Mutations in an antibody Fv directed at a HEPN domain-containing protein

The target is a HEPN domain-containing protein from the Patescibacteria group, possibly a single domain of it. The site combines helical residues with adjoining loops and offers aromatic, aliphatic and charged side chains. Every structure and binding outcome described here is computed, and none is measured.

Target sequence: MPYKDKSADWLFFAESDLKTAKAAFKEKIYHIVCFHCHQTMEKSFKAVLARHQRQIPKIHFLAVLFASIVPLEKPKLPEEEVLFMDRFYFPTRYPDTLPGSLPEGLPDKADAAKALEIAEKTLALIKNLLAKKKL

Starting Fv: VH: EVQLVESGGGLVQPGGSLRLSCAASGFTISSHRMHWVRQAPGKGLEWVGAIEAYSGDTNYADSVKGRFTISADTSKNTAYLQMNSLRAEDTAVYYCAREVFRNSALYFDYWGQGTLVTVSS VL: DIQMTQSPSSLSASVGDRVTITCRASQVIARVLAWYQQKPGKAPKLLIYAASSLQSGVPSRFSGSGSGTDFTLTISSLQPEDFATYYCQQLVNDPATFGQGTKVEIK

Structure prediction before any mutation:
């Protein structure tokens, strides 16, 4: 089997992050929910880059990754949802700074629920786009 | 009040070594990535490297990799730049800067005053 | 590495003029762009972060715009204290990279 399209690997790990987020939601660990929802989206966008044989950047900014995939697949995802999710990588990566990194403190249940909705929708959207064979 | 104060600059011969300090006050460096940026006389700004003070994780510009080492002492709230095998092209004012995240961007919100390193025979 | 290209490298202007400086990234950086002001013998000072957000304490005559790869810093009415060198900068990933600078001089 030719080893050239790693998009399926990226989607597998995106799915793993979504499952982890859902489990964390049941345990009411909302900052962990949000972090894994961010990771679901990051890996979903990297799957698009991989399908199009682009170099996968060492970038965690969803806004940058999203801007890179729009010319390739034109996913119907509002930019404001991407920007919402970007909040959850950098502040939650540095536990010492969590209270000072978010104006409102740690993510709450409403934040986590919104993050899950966006992440699940995004993964489903990207899986559907990549299931169509134009390459 | 956030302040960054660099020290340790001076005149050094090619092949020599020098250690710069970046003393921070008004915040805890363990909560940030700290950066070194240099500016050769009459030239623009060039990134040298960074440290995540909490973890000790570092990254370097290709031009200094293998010669420079960045470290941090969180008990002294100070970052360091160890410069070895210095060359004439390393002559610059060296700044330290604090990385912050806000509004979906990373940037430097505070810079020190700089310390001059001159590498000359 | 992401290269940042500023234009112009220098300009002459009078007090009261509208000044526009442009910055182009070699690849998409969305709005992860900052603008700094540097006066001779001084450290850079943050003006704009996230392409268009004004840093606290910076006069409102400074504004930033752009997203993607093309960015603009505007000074709506140049003041005597605005004669300086201006740098754009990205920090999407390491290395942080700067434009070559734009020197704004009195005419």
């Amino acid at each position: 089997m030719p080893y050239k399209d790693k998009s399926a690997d990226w989607l597998f790990f995106a799915e793993s992050d979504l499952k982890t987020a859902k489990a964390a939601f049941k345990e009411k660990i909302y900052h962990i929910v949000c972090f894994h929802c961010h990771q679901t989206m990051e890996k979903s966008f990297k799957a698009v880059l991989a399908r199009h044989q682009r170099q996968i950047p060492k970038i965690h900014f969803l806004a940058v990754l999203f801007a890179s995939i729009v010319p390739l697949e034109k996913p119907k995802l509002p930019e404001e949802e991407v920007l919402f999710m970007d909040r959850f990588y950098f502040p939650t990566r540095y536990p010492d700074t969590l209270p000072g990194s978010l104006p409102e403190g740690l993510p709450d249940k409403a934040d986590a629920a919104k993050a899950l909705e966006i992440a699940e929708k995004t993964l489903a959207l990207i899986k559907n786009l990549l299931a169509k064979k134009k390459l | 009040e956030v302040q960054l104060v660099e020290s340790g600059g001076g005149l050094v011969q090619p092949g020599g070594s020098l250690r710069l300090s970046c003393a921070a006050s008004g915040f805890t460096i363990s909560s940030h990535r700290m950066h070194w940026v240099r500016q050769a006389p009459g030239k623009g700004l060039e990134w040298v490297g960074a440290i995540e003070a909490y973890s000790g994780d570092t990254n370097y510009a290709d031009s200094v990799k293998g010669r420079f080492t960045i470290s941090a002492d969180t008990s002294k709230n100070t970052a360091y730049l160890q410069m070895n095998s210095l060359r004439a092209e390393d002559t610059a004012v060296y700044y330290c800067a604090r990385e912050v995240f806000r509004n979906s961007a990373l940037y430097f919100d505070y810079w020190g005053q700089g310390t001059l390193v001159t590498v000359s025979s | 590495d992401i290269q940042m290209t500023q234009s112009p490298s220098s300009l002459s202007a009078s007090v009261g003029d509208r000044v526009t400086i442009t910055c182009r990234a070699s690849q998409v950086i969305a709005r992860v762009l900052a603008w700094y002001q540097q006066k001779p013998g001084k450290a850079p000072k943050l003006l704009i972060y996230a392409a268009s957000s004004l840093q606290s304490g910076v006069p409102s005559r400074f504004s930033g715009s752009g997203s993607g790869t093309d960015f603009t810093l505007t000074i709506s009415s140049l003041q005597p204290e605005d004669f300086a060198t201006y740098y754009c900068q990205q920090l999407v990933n390491d290395p942080a990279t700067f434009g070559q600078g734009t020197k704004v001089e009195i005419k």

Numbering is sequential along each chain. Binder residues are marked VH or VL, and unmarked residues belong to the target.

In the starting model, VH F101 and VH L106 of CDR-H3 lie against F61 and F90, while VH E52 forms a salt bridge with R93 and a hydrogen bond with Y94. The VL loops cover I59, F61, A63, V64, A67 and L83. This Fv is the first working design, and each variant is built on and compared with the working design of the moment.

Variant 1. Applied together, L to E at VH position 106 and V to S at VL position 28 are predicted to be strongly detrimental to binding. The leucine rests on F61 and F90, and the valine on A67. The variant cannot be placed reliably, so its contacts are unknown. Both mutations make a greasy contact polar, and a carboxylate is probably costly to bury against phenyl rings.

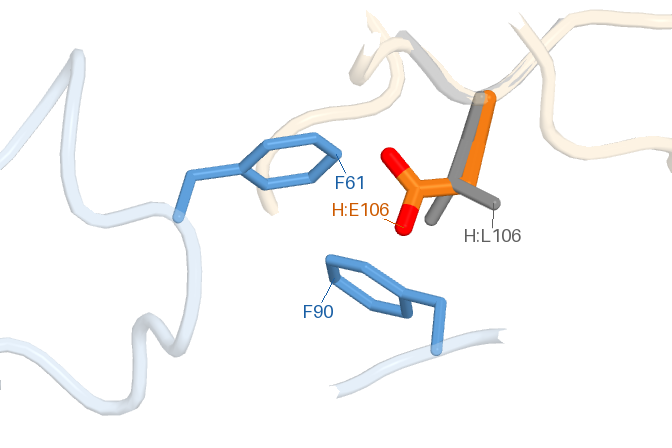
L to E at VH 106 beside F61 and F90, overlaid on the earlier pose, with the old side chain gray, the new one orange and target residues blue. Only one of the repeated predictions is pictured each time, with dashes for its possible hydrogen bonds; only those that persist from model to model count as bonds in the text.

Variant 2. Adding F to R at VH position 101 and I to P at VL position 29 should make binding much weaker. The phenylalanine sits against F61, F90 and P91, whereas the isoleucine only grazes V64. No dependable pose emerges. Arginine may suit the nonpolar patch poorly, and proline may distort CDR-L1.

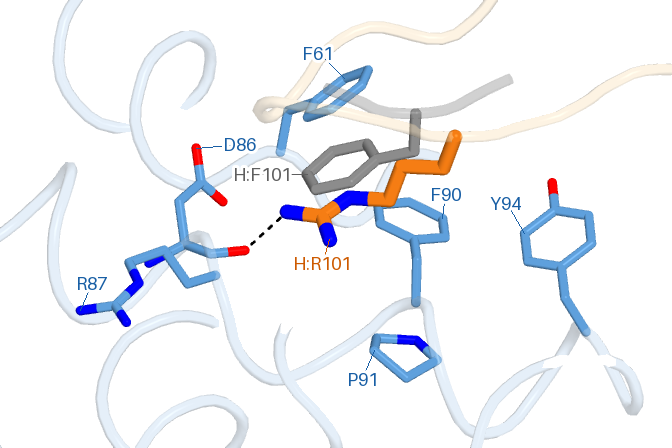
F to R at VH 101, with F61, F90, P91 and nearby target residues.

Variant 3. With Y to K at VH position 54 and S to E at VH position 104, the predicted advantage goes to the variant. Neither residue at VH 54, in CDR-H2, makes a lasting contact. In CDR-H3, the serine only brushes F61, L83 and D86, but the glutamate settles against D86 and R87. Its longer reach may help, although the lysine could also contribute. This becomes the working design.

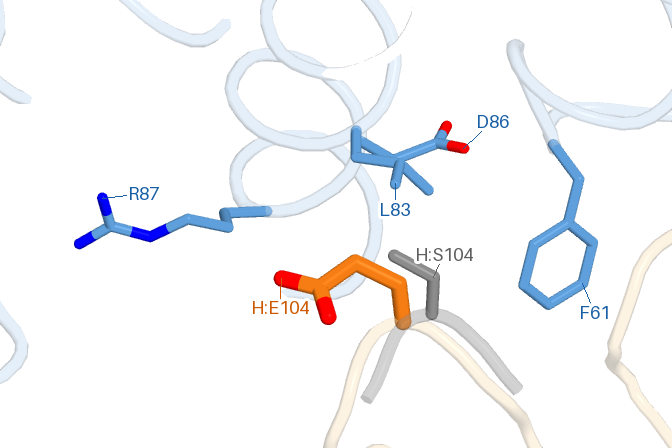
S to E at VH 104, with F61, L83, D86 and R87.

Variant 4. After F to E at VH position 101 and L to Y at VH position 106, the binder is expected to hold the target far more loosely. Both original residues contact F61 and F90. The Fv now adopts a different pose, with the glutamate disengaged and the tyrosine against K58 and I59. The original hydrophobic pair thus seems to anchor the pose.

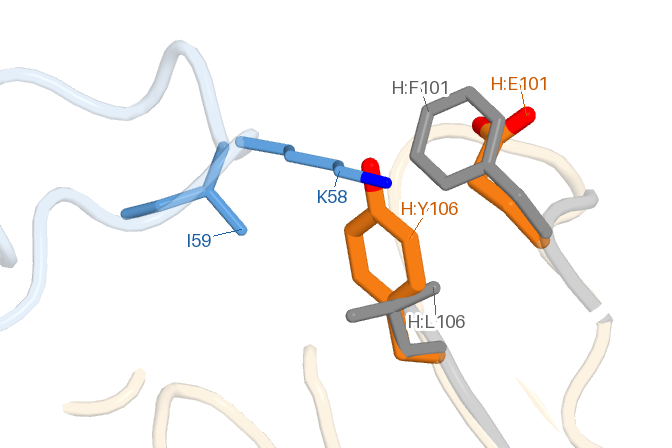
L to Y at VH 106 and F to E at VH 101 near K58 and I59, with the old binder overlaid on the new pose.

Variant 5. Checked in silico, L to W at VH position 106 with V to W at VL position 28 looks like a major downgrade. The leucine lies on F61 and F90, and the valine skims V64 and A67. The variant's placement is too uncertain to interpret. Hydrophobicity alone appears insufficient, perhaps because an indole is too bulky at one or both positions.

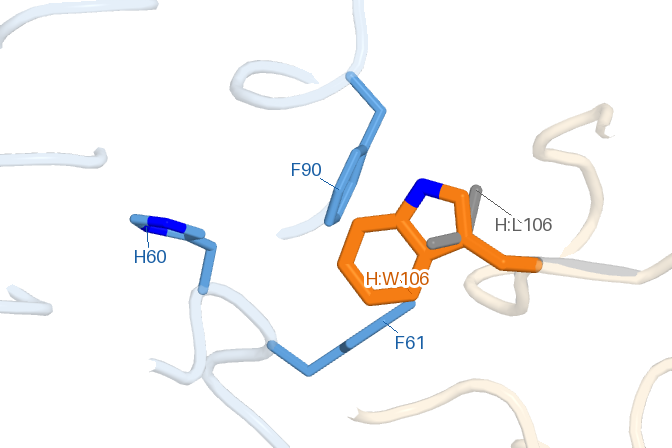
L to W at VH 106 beside H60, F61 and F90, overlaid on the earlier pose.

Variant 6. L to Y at VH position 106 with A to L at VL position 30 is a predicted regression. The tyrosine gives up the leucine's contact with F90, keeps F61, reaches I59 and Y94, and hydrogen-bonds to Y89. VL 30 moves from A63 and V64 to F61 and A63. In the shifted pose, VH R33 gains a backbone hydrogen bond with Y94, and salt bridges join VH D57 to K58 and VH E99 to R93. However, VH F101 leaves F90, and VH E104 leaves D86 and R87. The new polar contacts apparently do not repay the lost packing.

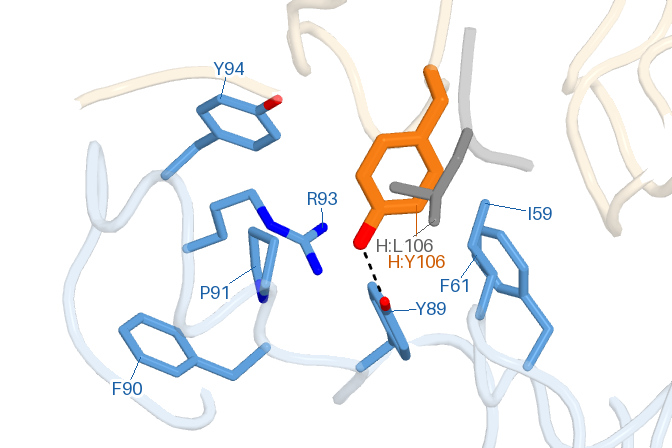
L to Y at VH 106, with I59, F61, Y89, F90, Y94 and their neighbours.

Variant 7. Applied together, R to W at VH position 33 and V to L at VL position 32 are predicted to benefit binding. The CDR-H1 arginine has no stable partner, whereas the tryptophan lies against R93 and Y94 and hydrogen-bonds to the R93 backbone. The leucine keeps the valine's contact with F61. The pose shifts, so that VH E99 pairs with R93 and VH F101 reaches Y89. VH L106 loses F90, VL N93 loses I59, and VH E52 comes near the like-charged D96. An indole plausibly suits R93 better than a second positive charge, but neither mutation is tested alone. This becomes the working design.

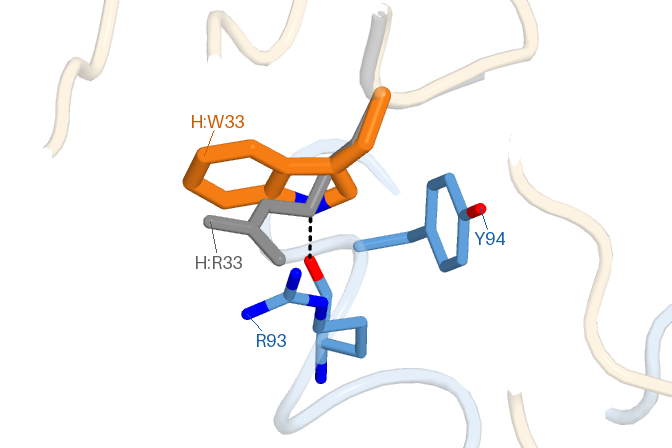
R to W at VH 33, with R93 and Y94 and the old binder overlaid on the new pose.

Variant 8. Adding R to F at VL position 31 and D to F at VL position 94 should weaken binding greatly. The arginine only skirts L83, but the CDR-L3 aspartate now forms a salt bridge with R93. The variant has no trustworthy pose. Removing that bridge is a plausible cause, since phenylalanine cannot supply the charge.

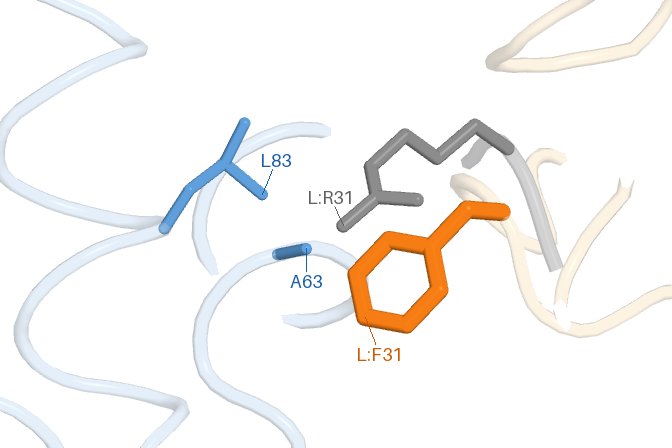
R to F at VL 31, with A63 and L83.

Variant 9. With E to R at VH position 52 and F to R at VH position 101, the predicted advantage lies heavily with the working design. VH 52 stays on Y94 and turns its repulsion with D96 into a salt bridge. VH 101 keeps Y89, adds Y94 and hydrogen-bonds to the D86 backbone, but abandons F61, F90 and P103. Elsewhere, VH E104 gains L83, VL R31 pairs with E79, and VH L106 loses Y89. As in variant 6, added salt bridges seem unable to replace aromatic packing.

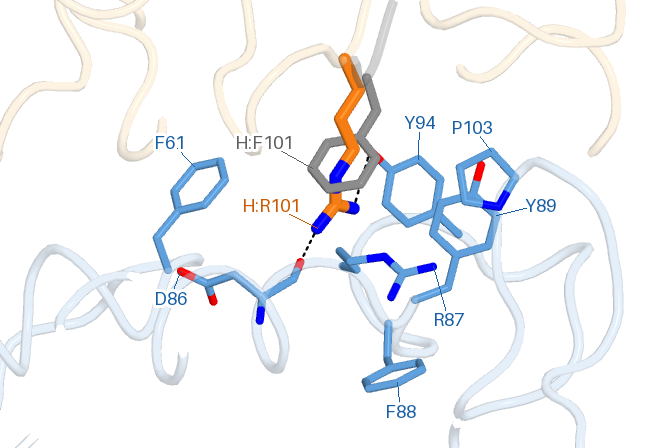
F to R at VH 101, with F61, D86, Y89, Y94, P103 and their neighbours.

Variant 10. After W to Y at VH position 33 and L back to V at VL position 32, the modelled grip is much looser. Tyrosine reproduces the tryptophan's contacts with R93 and Y94, including the hydrogen bond, and valine still meets F61. The only evident loss is the bridge from VL D94 to R93, so the contacts explain little of so large a drop.

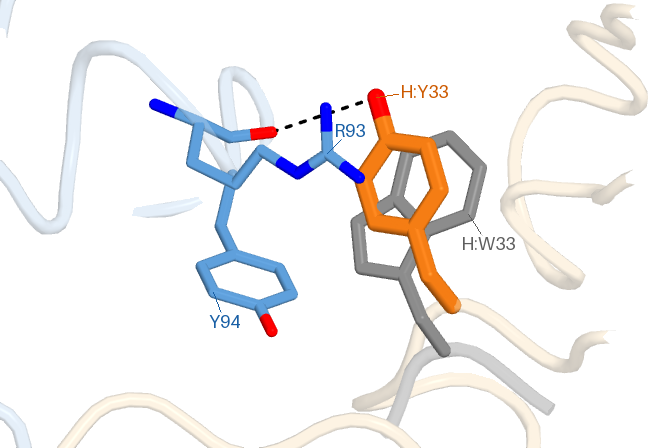
W to Y at VH 33, with R93 and Y94.

Variant 11. Checked in silico, L to N at VL position 32 with V to T at VL position 92 looks like a steep downgrade. The leucine covers F61, and the valine covers I59 and V64. No reliable complex is obtained. The replacements are similar in size but polar, suggesting that this surface has little to offer an amide or hydroxyl.

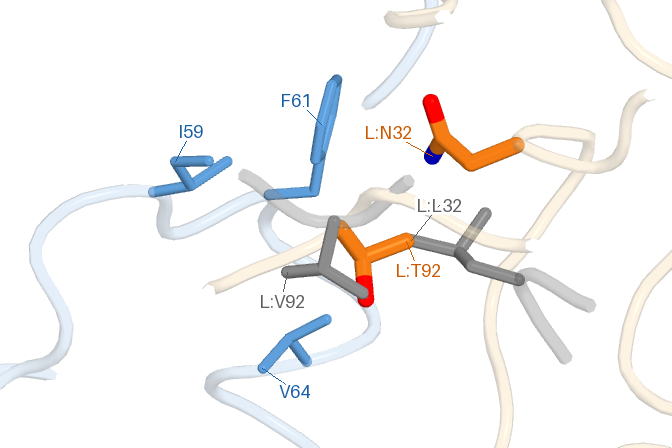
V to T at VL 92 and L to N at VL 32, with I59, F61 and V64.

Variant 12. K to T at VH position 54 with L to F at VL position 32 is a large predicted regression. Threonine touches D96, as the lysine does, but lacks a complementary charge. Phenylalanine extends the F61 contact to A63 and V64, and VL N93 regains I59. Meanwhile, VH L106 loses Y89 and VL D94 loses its bridge to R93. Either the missing charge or displacement by the larger ring could be responsible.

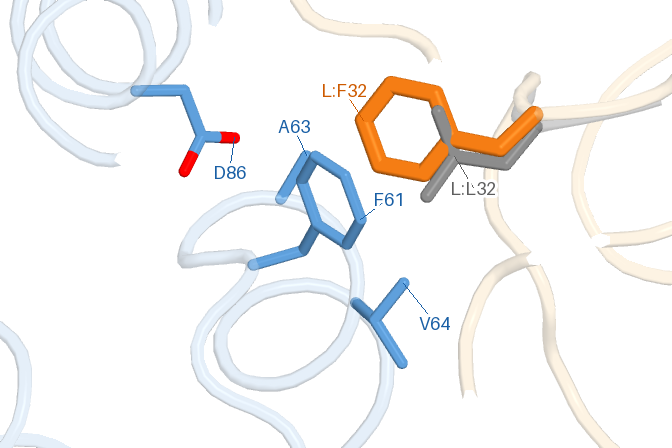
L to F at VL 32, with F61, A63, V64 and D86.

Variant 13. Applied together, E to N at VH position 52 and E to G at VH position 104 are predicted to be detrimental. Asparagine removes the negative charge near D96 but trades packing on Y94 for glancing contact with R93 through D96. Glycine only brushes F61, D86 and R87, where the glutamate rests against the last two. VH F101 gains R87, and VH L106 loses Y89. Lost packing or a more flexible CDR-H3 may outweigh the relief from repulsion.

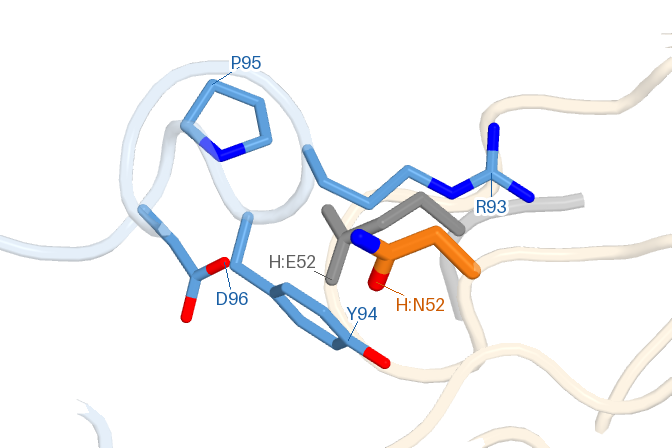
E to N at VH 52, with R93, Y94, P95 and D96.

Variant 14. Adding E to N at VH position 52 and S to N at VH position 55 should make binding tighter. VH N52 again gives up packing on Y94 and sits lightly along R93 through D96, without the repulsion. VH N55 just reaches P95, where the serine has no lasting contact. Removing the charge may be what helps, which would implicate the glycine in variant 13, although a contribution from VH N55 cannot be excluded. This becomes the working design.

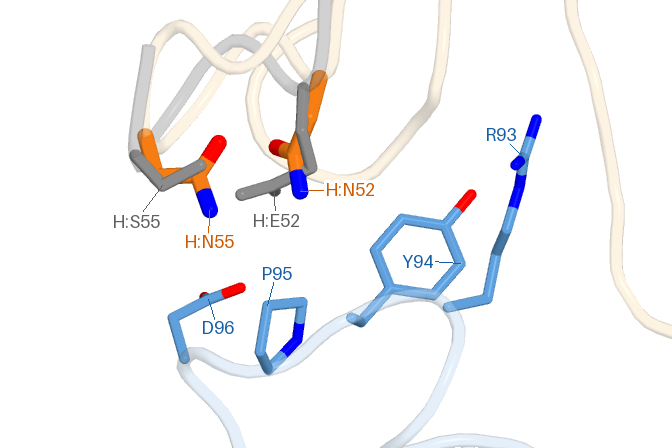
E to N at VH 52 and S to N at VH 55, with R93, Y94, P95 and D96.

Variant 14 is the best design overall, with a confidently modelled interface and far better predicted binding than the start. It carries the mutations of variants 3, 7 and 14: VH W33, N52, K54, N55 and E104, and VL L32.

Final Fv: VH: EVQLVESGGGLVQPGGSLRLSCAASGFTISSHWMHWVRQAPGKGLEWVGAINAKNGDTNYADSVKGRFTISADTSKNTAYLQMNSLRAEDTAVYYCAREVFRNEALYFDYWGQGTLVTVSS VL: DIQMTQSPSSLSASVGDRVTITCRASQVIARLLAWYQQKPGKAPKLLIYAASSLQSGVPSRFSGSGSGTDFTLTISSLQPEDFATYYCQQLVNDPATFGQGTKVEIK

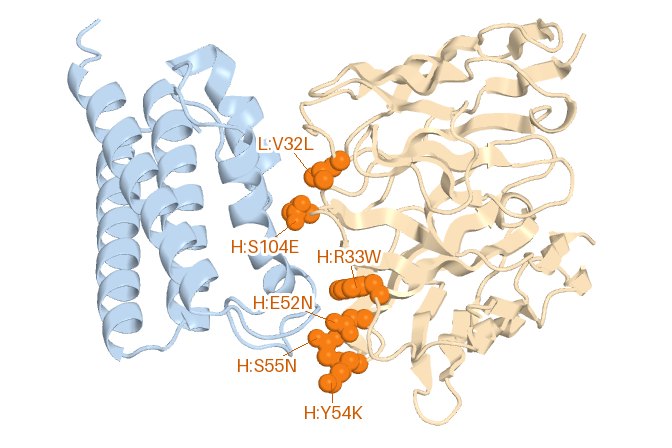
The final complex, with the target pale blue, the binder pale orange and side chains that differ from the start as orange spheres.

Because mutations come in pairs, preferences at single positions remain inferences. The predictions favor a hydrophobic centre, with phenylalanine at VH 101 against F61, Y89, F90 and P103, and leucine at VH 106 against F61, Y89 and R93. Beside it, they favor modest aliphatic side chains at VL 28, 30, 32 and 92, covering I59, F61, A63, V64 and A67.

Around this centre, the favored arrangement places tryptophan at VH 33 on R93 and Y94, with VH E99 and VL D94 both bridging to R93. D96 is best met by lysine at VH 54, which forms a salt bridge in the final model, and by neutral asparagine at VH 52. Glutamate at VH 104 fills the space by D86 and R87. The predictions disfavor charged or polar replacements on the hydrophobic patch, bulkier rings at VH 106 or VL 32, and new salt bridges gained at the expense of packing on F61 and F90.